Interviewer: The target is a cupin type-2 domain-containing protein, with this sequence: MAAAEPTYDRTDSNSRPLPTVQPLYHHKLVNCPGMSIIGVLVKFPPNGVSPPHRHGGASVSACLLQGTLHNKMNDDPMYTVQQGGTWLEKPGCHHKISANVSATEPATILATFVIETEKMEREGHAILVQVDEEYRDLVFPEPEGNML

The starting minibinder is: SRFPDGRFFFVPLYVRDDDDGYAPVSVEYYFEDDGSAVFRIIASGISRESLLAIMRRFSSRFRSADVELVDRETGETRYFVYDRASDELREVR

In silico complex, binder last:
């Protein structure tokens, strides 16, 4: 029997920290004119969780570099990603669950986005993480100390 | 550029607007060893009060900040200096 899927709960966000997000690279794709590829490092502390969000129309290819993650996209069943695991989020994907499984260890994602260069430049990096409306009062943390 | 990859962080923020919702604000930032910070904020029609609130959110990490405010629709850039001690946001240039 599959366990009931967790849902994001605002009261849980008081006890579960949000991740930090750091751009690592931005390259214009010469073989895909008008498109850019952006690498972003997403670090979850223990018990970390992201609110439900979308990615601004980007395609996202992601790799779990460290830790273990609960992952749910759209109406697909939630699944667990182990270190080295990868996934694709198509344009318009609703990332409903992104949560560190561990209460003691961090989780780290390298997320690679492909998106229109003009949109990226006009909107800024925050276009890559569009939080669902009901959670837009949440305040993402500043990083503690040096991240690299 | 003042915002080379690998040097800065970003947060998606949302500020309350008059339509019972939140307007998106892209906040990109990093801190310097001398106690200063550098911000690039991309927004549409952000109020001075909202901009101050954003600066206060991060102010435990710096004594002063250079702030580049980019209008999302026009691309026009305005420059400010925020001082933590006075809680003052002063437009420059």
């Amino acid at each position: 029997m599959a366990a009931a899927e967790p849902t994001y709960d605002r009261t849980d966000s008081n006890s579960r920290p949000l991740p930090t997000v750091q751009p690592l690279y931005h390259h214009k794709l010469v073989n895909c004119p008008g498109m850019s590829i952006i690498g972003v490092l997403v670090k979850f502390p223990p018990n970390g969780v992201s609110p439900p969000h979308r990615h601004g129309g980007a395609s996202v290819s992601a790799c779990l570099l460290q830790g273990t993650l609960h992952n749910k996209m759209n109406d697909d069943p939630m699944y667990t990603v182990q270190q080295g695991g990868t996934w694709l989020e198509k344009p318009g994907c609703h990332h409903k669950i992104s949560a560190n499984v561990s209460a003691t260890e961090p989780a780290t994602i390298l997320a690679t986005f492909v998106i229109e260069t003009e949109k990226m430049e006009r909107e800024g990096h925050a276009i890559l993480v569009q939080v669902d409306e009901e959670y837009r009062d949440l305040v993402f943390p500043e990083p503690e100390g040096n991240m690299l | 550029s003042r915002f080379p990859d690998g040097r800065f962080f970003f947060v998606p923020l949302y500020v309350r607007d008059d339509d019972d919702g939140y307007a998106p604000v892209s906040v990109e930032y990093y801190f310097e060893d001398d106690g200063s910070a550098v911000f690039r904020i991309i927004a549409s029609g952000i109020s001075r009060e909202s901009l101050l609130a954003i600066m206060r959110r991060f102010s435990s990490r710096f004594r002063s900040a250079d702030v580049e405010l980019v209008d999302r629709e026009t691309g026009e850039t305005r420059y400010f200096v925020y001082d933590r001690a006075s809680d003052e946001l002063r437009e420059v240039r």

Designer: Every structure and binding outcome here is a computational prediction, not a measurement.

Interviewer: Does the binder's V81T variant represent an improvement in binding?

Designer: Yes, a predicted improvement, so it becomes the reference, the design that the next variant builds on. Position 81 lies on the fifth strand, where neither valine nor the similarly shaped but more polar threonine keeps in contact with the target. The contacts don't explain the gain.

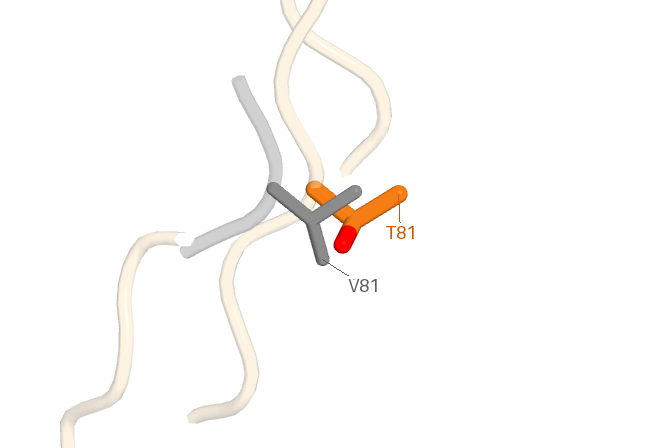
V81T, with the old side chain gray and the new one orange; target residues, blue in close-ups, are too distant to appear. Dashes in these pictures mark polar contacts in a single prediction; the text follows the consensus of the predictions, so the two can differ.

Interviewer: Does I42E tend to improve or spoil binding?

Designer: It is predicted to spoil it badly. I42, on the binder's third strand, rests against the target's E123, and with glutamate there, no reliable bound arrangement emerges. Placing one negative charge beside another probably turns a packing contact into repulsion.

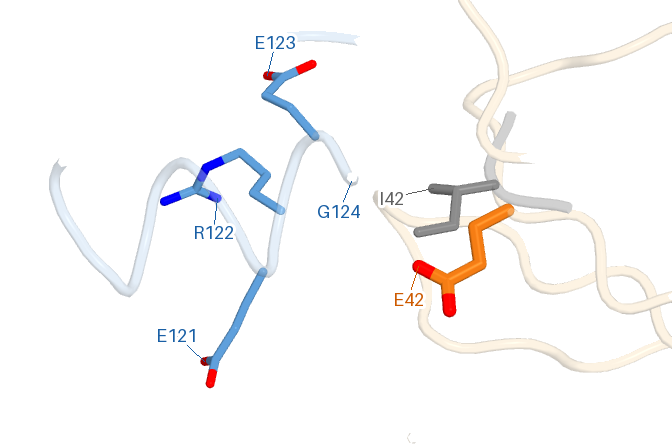
I42E, with target residues E121, R122, E123 and G124.

Interviewer: Is V25Y a neutral change as far as binding goes?

Designer: No, it's highly detrimental in the prediction. V25, on the second strand, only grazes target A126, and tyrosine finds no lasting partner. The binder shifts, gaining some contacts but losing the hydrogen bond from its Y14 to the backbone of target V131. The bulky ring may disturb how the binder sits.

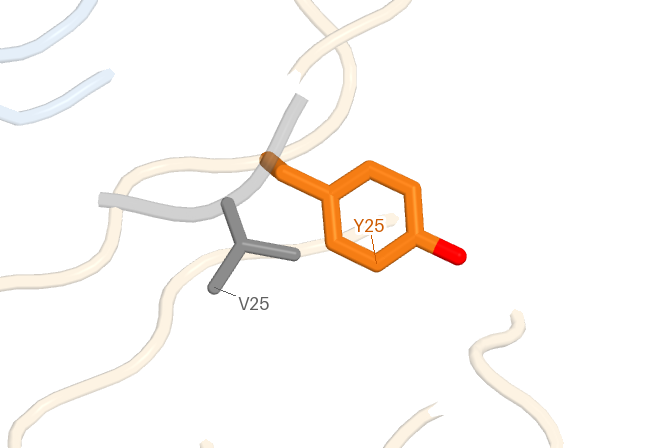
V25Y, with no target residue near enough to show.

Interviewer: Would you keep the F10Y variant or drop it?

Designer: Either way; predicted binding hardly shifts, so the reference retains phenylalanine. F10, on the first strand, lies against target V21, P23, H125 and V129. Tyrosine keeps most of these, trading V129 for A126. The shared aromatic ring seems to be what this largely nonpolar patch needs.

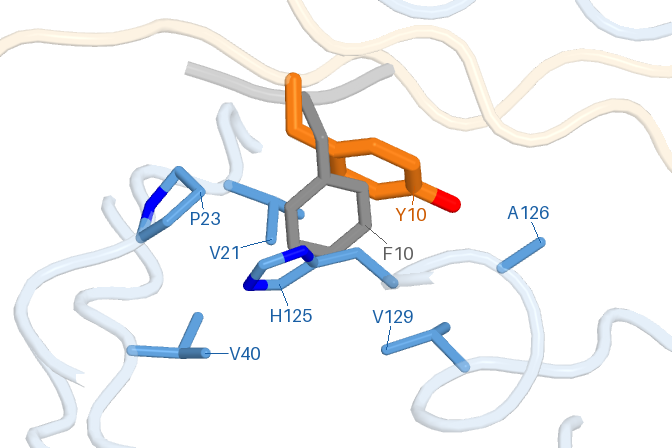
F10Y, with target residues V21, P23, H125, A126 and V129.

Interviewer: Does F8Y improve complementarity at the interface?

Designer: No, modelled binding is essentially unchanged, and F8 stays. This loop residue touches target P23 and H125, while its backbone hydrogen-bonds to target Q22. Tyrosine preserves all that and adds a hydrogen bond to H125, which may merely replace bonds to water.

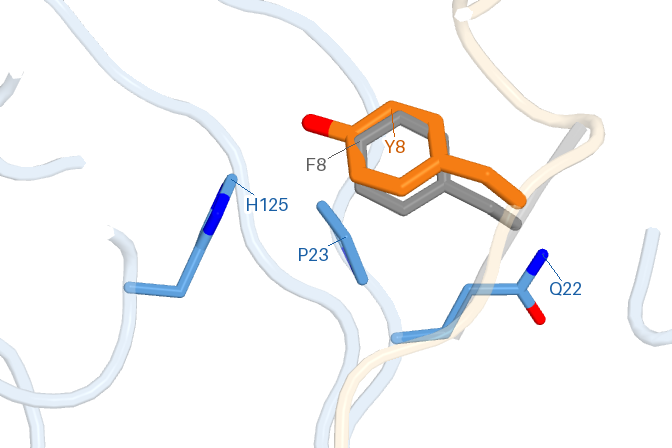
F8Y, with target residues Q22, P23 and H125.

Interviewer: Does the Y14Q variant represent an improvement?

Designer: No, a large predicted regression. Y14, on the first strand, lies against target V131 and R136 and hydrogen-bonds to the V131 backbone. With glutamine, the binder can't be placed with confidence. Glutamine can form hydrogen bonds too, but probably lacks the reach and broad packing surface needed here.

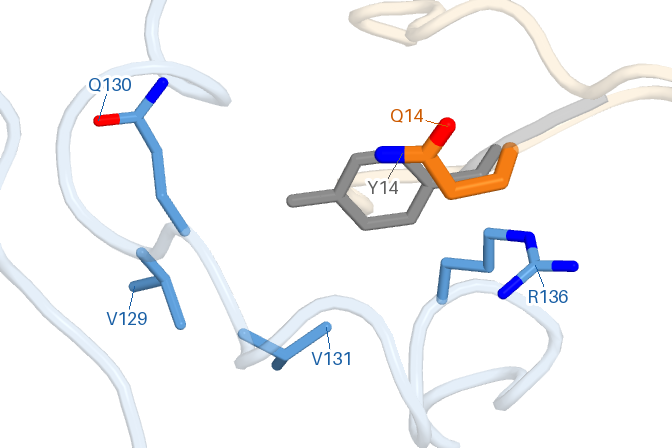
Y14Q, with target residues V129, Q130, V131 and R136.

Interviewer: Does Y14F tend to improve or spoil binding?

Designer: It tends to spoil predicted binding, though less than glutamine does. The ring still meets target R136, but without the hydroxyl, both the hydrogen bond and the packing with target V131 disappear. That suggests the hydroxyl helps fasten the ring to this target loop.

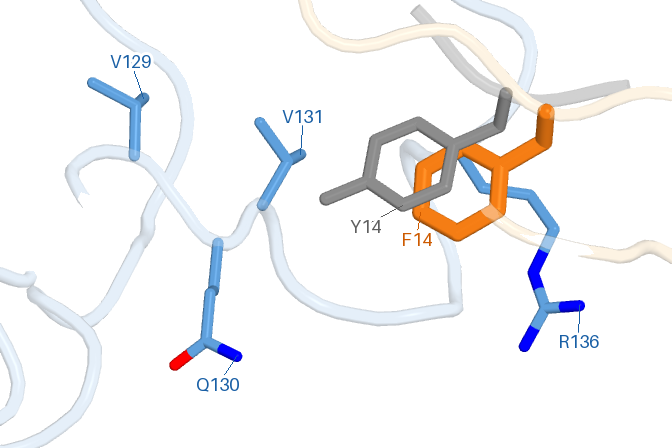
Y14F, with target residues V129, Q130, V131 and R136.

Interviewer: Is Y14I neutral?

Designer: No, it's computed to be very detrimental. Isoleucine also keeps target R136 and loses V131, yet fares worse than phenylalanine. I infer that a flat ring suits the arginine better than a short branched chain does, so both parts of tyrosine contribute. Y14 stays.

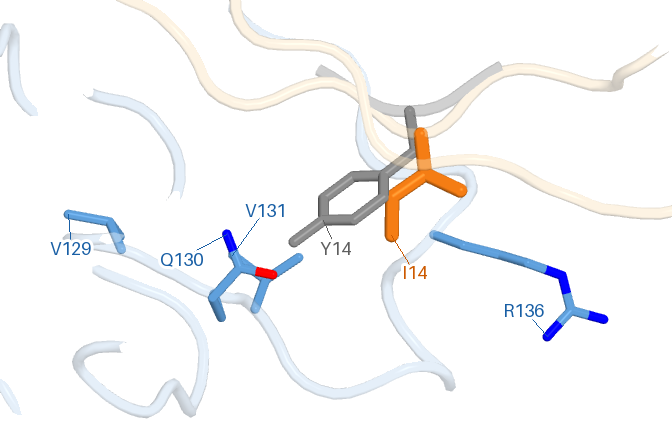
Y14I, with target residues V129, Q130, V131 and R136.

Interviewer: Would you keep S26Q or drop it?

Designer: Drop it; predicted binding suffers severely. S26, on the second strand, tucks against target G124 and hydrogen-bonds to the backbone of target H125. Glutamine yields no convincing complex, probably because so close an approach to the backbone leaves little room for a longer side chain.

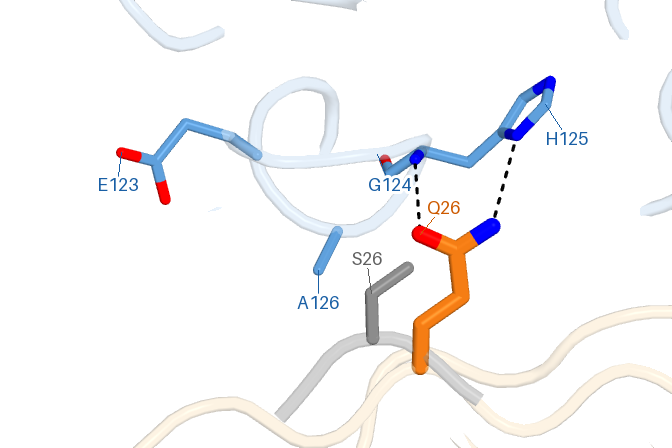
S26Q, with target residues E123, G124, H125 and A126.

Interviewer: Does E28L improve complementarity?

Designer: No, modelled binding worsens. E28, also on the second strand, leans on target H125 and hydrogen-bonds to both its side chain and its backbone. Leucine only brushes that histidine, and its inability to make those bonds is the likely cost.

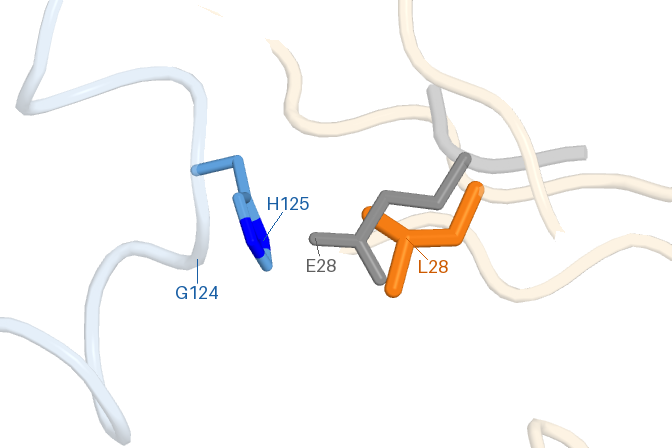
E28L, with target residues G124 and H125.

Interviewer: Does the R72S variant represent an improvement?

Designer: Yes, a predicted improvement, and it joins V81T in the reference. R72, in a binder loop, touches target R122 and forms a salt bridge with target E123. Serine keeps only the R122 contact, while elsewhere binder V11 gains target E142 and binder P12 trades target V129 for V21. Removing a positive charge beside R122 may outweigh losing the salt bridge.

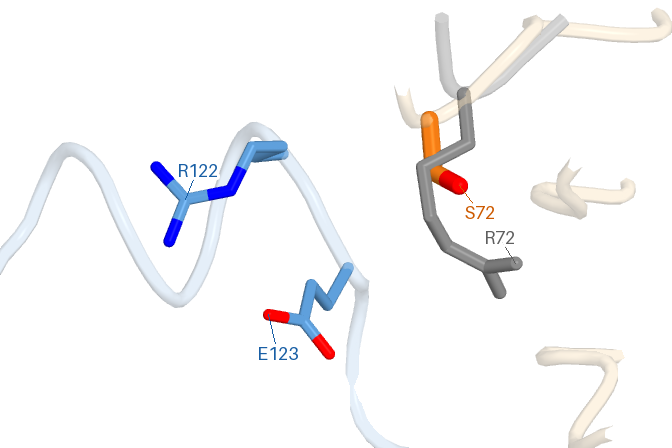
R72S, with target residues R122 and E123.

Interviewer: Does F10E tend to improve or spoil binding?

Designer: It is expected to spoil it drastically. In this reference, F10 nestles against target V21, P23, H125 and A126. With glutamate, no dependable binding mode is found. Losing the ring and pushing a charge into a mostly nonpolar patch are both plausible penalties.

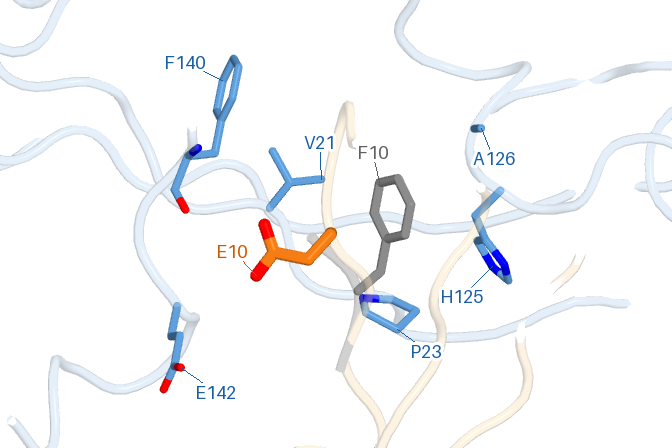
F10E, with target residues including V21, P23, H125 and A126.

Interviewer: Is R2S a neutral substitution?

Designer: No, it's predicted to be detrimental, so R2 stays. Neither residue holds a contact with the target from this loop position. Elsewhere, binder D5 loses target Y25 and binder P12 loses target V21. The effect may be indirect, but the contacts give no clear cause.

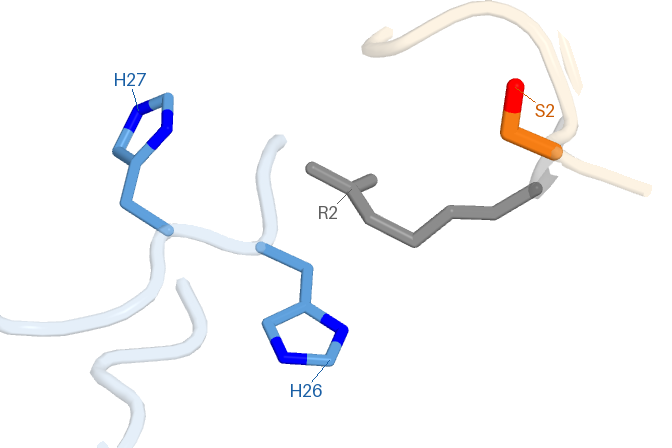
R2S, with target residues H26 and H27.

Interviewer: Would you keep F8I or drop it?

Designer: Either way; computed binding is about the same, and the reference keeps F8. Isoleucine gives up target H125 but retains the packing with target P23 and the backbone hydrogen bond to target Q22. Those may be all this position needs, and neither requires a ring.

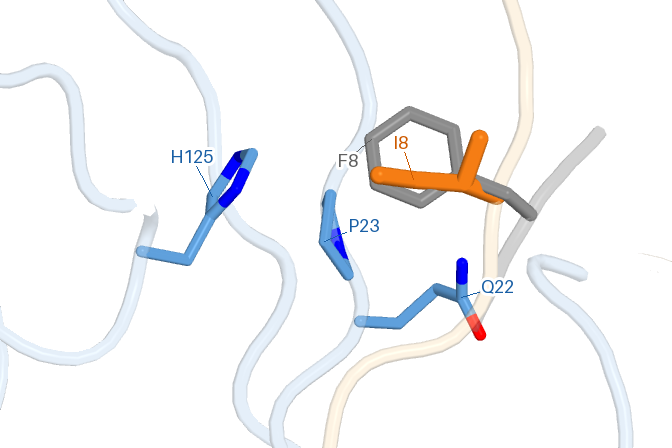
F8I, with target residues Q22, P23 and H125.

Interviewer: Does E28Y improve complementarity?

Designer: Yes, predicted binding improves, and E28Y enters the reference alongside V81T and R72S. In the outgoing reference, glutamate hydrogen-bonds to the side chain and backbone of target H125 but no longer packs against it. Tyrosine does both, and binder S26 gains a hydrogen bond to the backbone of target E123. Given the leucine result, added nonpolar surface seems to help here when hydrogen bonding survives.

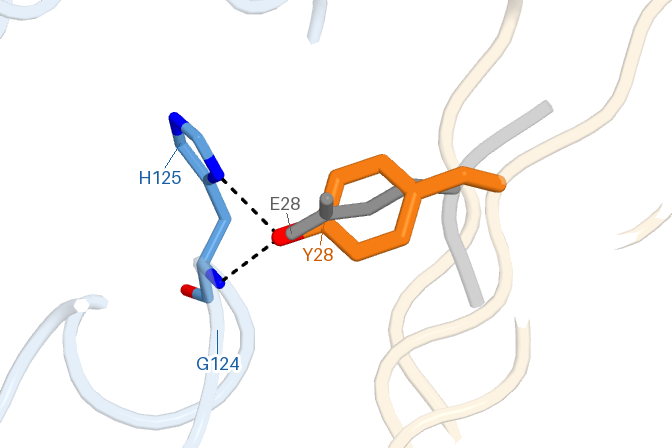
E28Y, with target residues G124 and H125.

Interviewer: Does the Y29N variant represent an improvement?

Designer: No, a large regression in the prediction. Y29, on the second strand, lies along target E142 and hydrogen-bonds to it. Asparagine loses both interactions and only skims target N146. It is polar, but apparently too short to stand in for tyrosine.

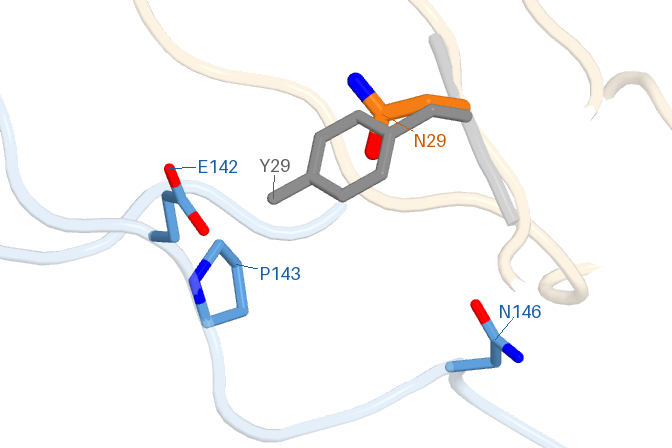
Y29N, with target residues E142, P143 and N146.

Interviewer: On the present reference, does F10Y tend to improve or spoil binding?

Designer: Here it tends to spoil predicted binding. Tyrosine keeps target V21, P23 and H125 and adds a hydrogen bond to the backbone of target A126, but binder Y29 loses its packing against target E142. Accommodating the hydroxyl may strain the fit elsewhere. The same substitution is neutral without R72S and E28Y, so its effect appears to depend on the surrounding design.

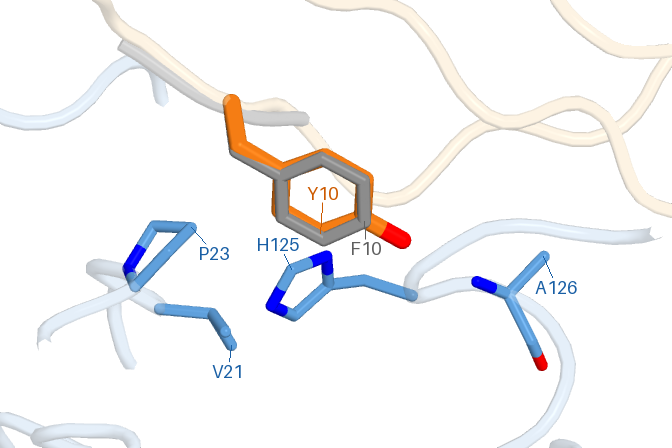
F10Y, with target residues V21, P23, H125 and A126.

Interviewer: Is F10L neutral as far as binding goes?

Designer: No, it's predicted to be severely detrimental. Leucine loses phenylalanine's hold on target V21, P23 and H125, making only glancing contact with target P143. Binder Y29 again stops packing against target E142. Hydrophobicity alone seems insufficient without the ring's size and shape.

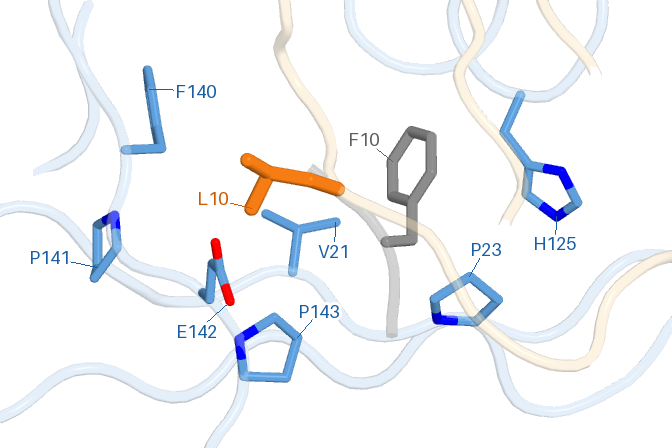
F10L, with target residues including V21, P23, H125 and P143.

Interviewer: Which design comes out best overall?

Designer: The one carrying E28Y, R72S and V81T, which is predicted to bind far better than the starting design: SRFPDGRFFFVPLYVRDDDDGYAPVSVYYYFEDDGSAVFRIIASGISRESLLAIMRRFSSRFRSADVELVDSETGETRYFTYDRASDELREVR

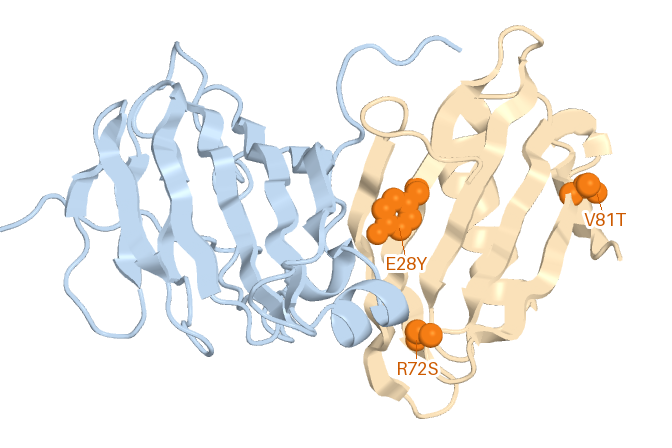
The final complex, with the target pale blue, the binder pale orange and the side chains that differ from the start as orange spheres.

Interviewer: What does this target want from a binder?

Designer: The predictions favor aromatic side chains on the binder's first two strands. Position 10 does best with phenylalanine against target V21, P23 and H125, where tyrosine is at best neutral. Tyrosine is favored where packing and hydrogen bonding go together: position 14 against target V131 and R136, position 28 against target H125, and position 29 against target E142.

Around these, they favor a small serine at 26 beside the target backbone, isoleucine over glutamate at 42 beside target E123, and serine over arginine at 72 beside target R122. Position 8 accepts phenylalanine, tyrosine or isoleucine. Binder T81 and R2 are also preferred, though neither has a lasting target contact to explain why.

The predictions argue against removing the rings at 10, 14 or 29, giving up hydrogen bonding at 14 or 28, adding bulk at 25 or 26, and placing a negative charge at 10 or 42.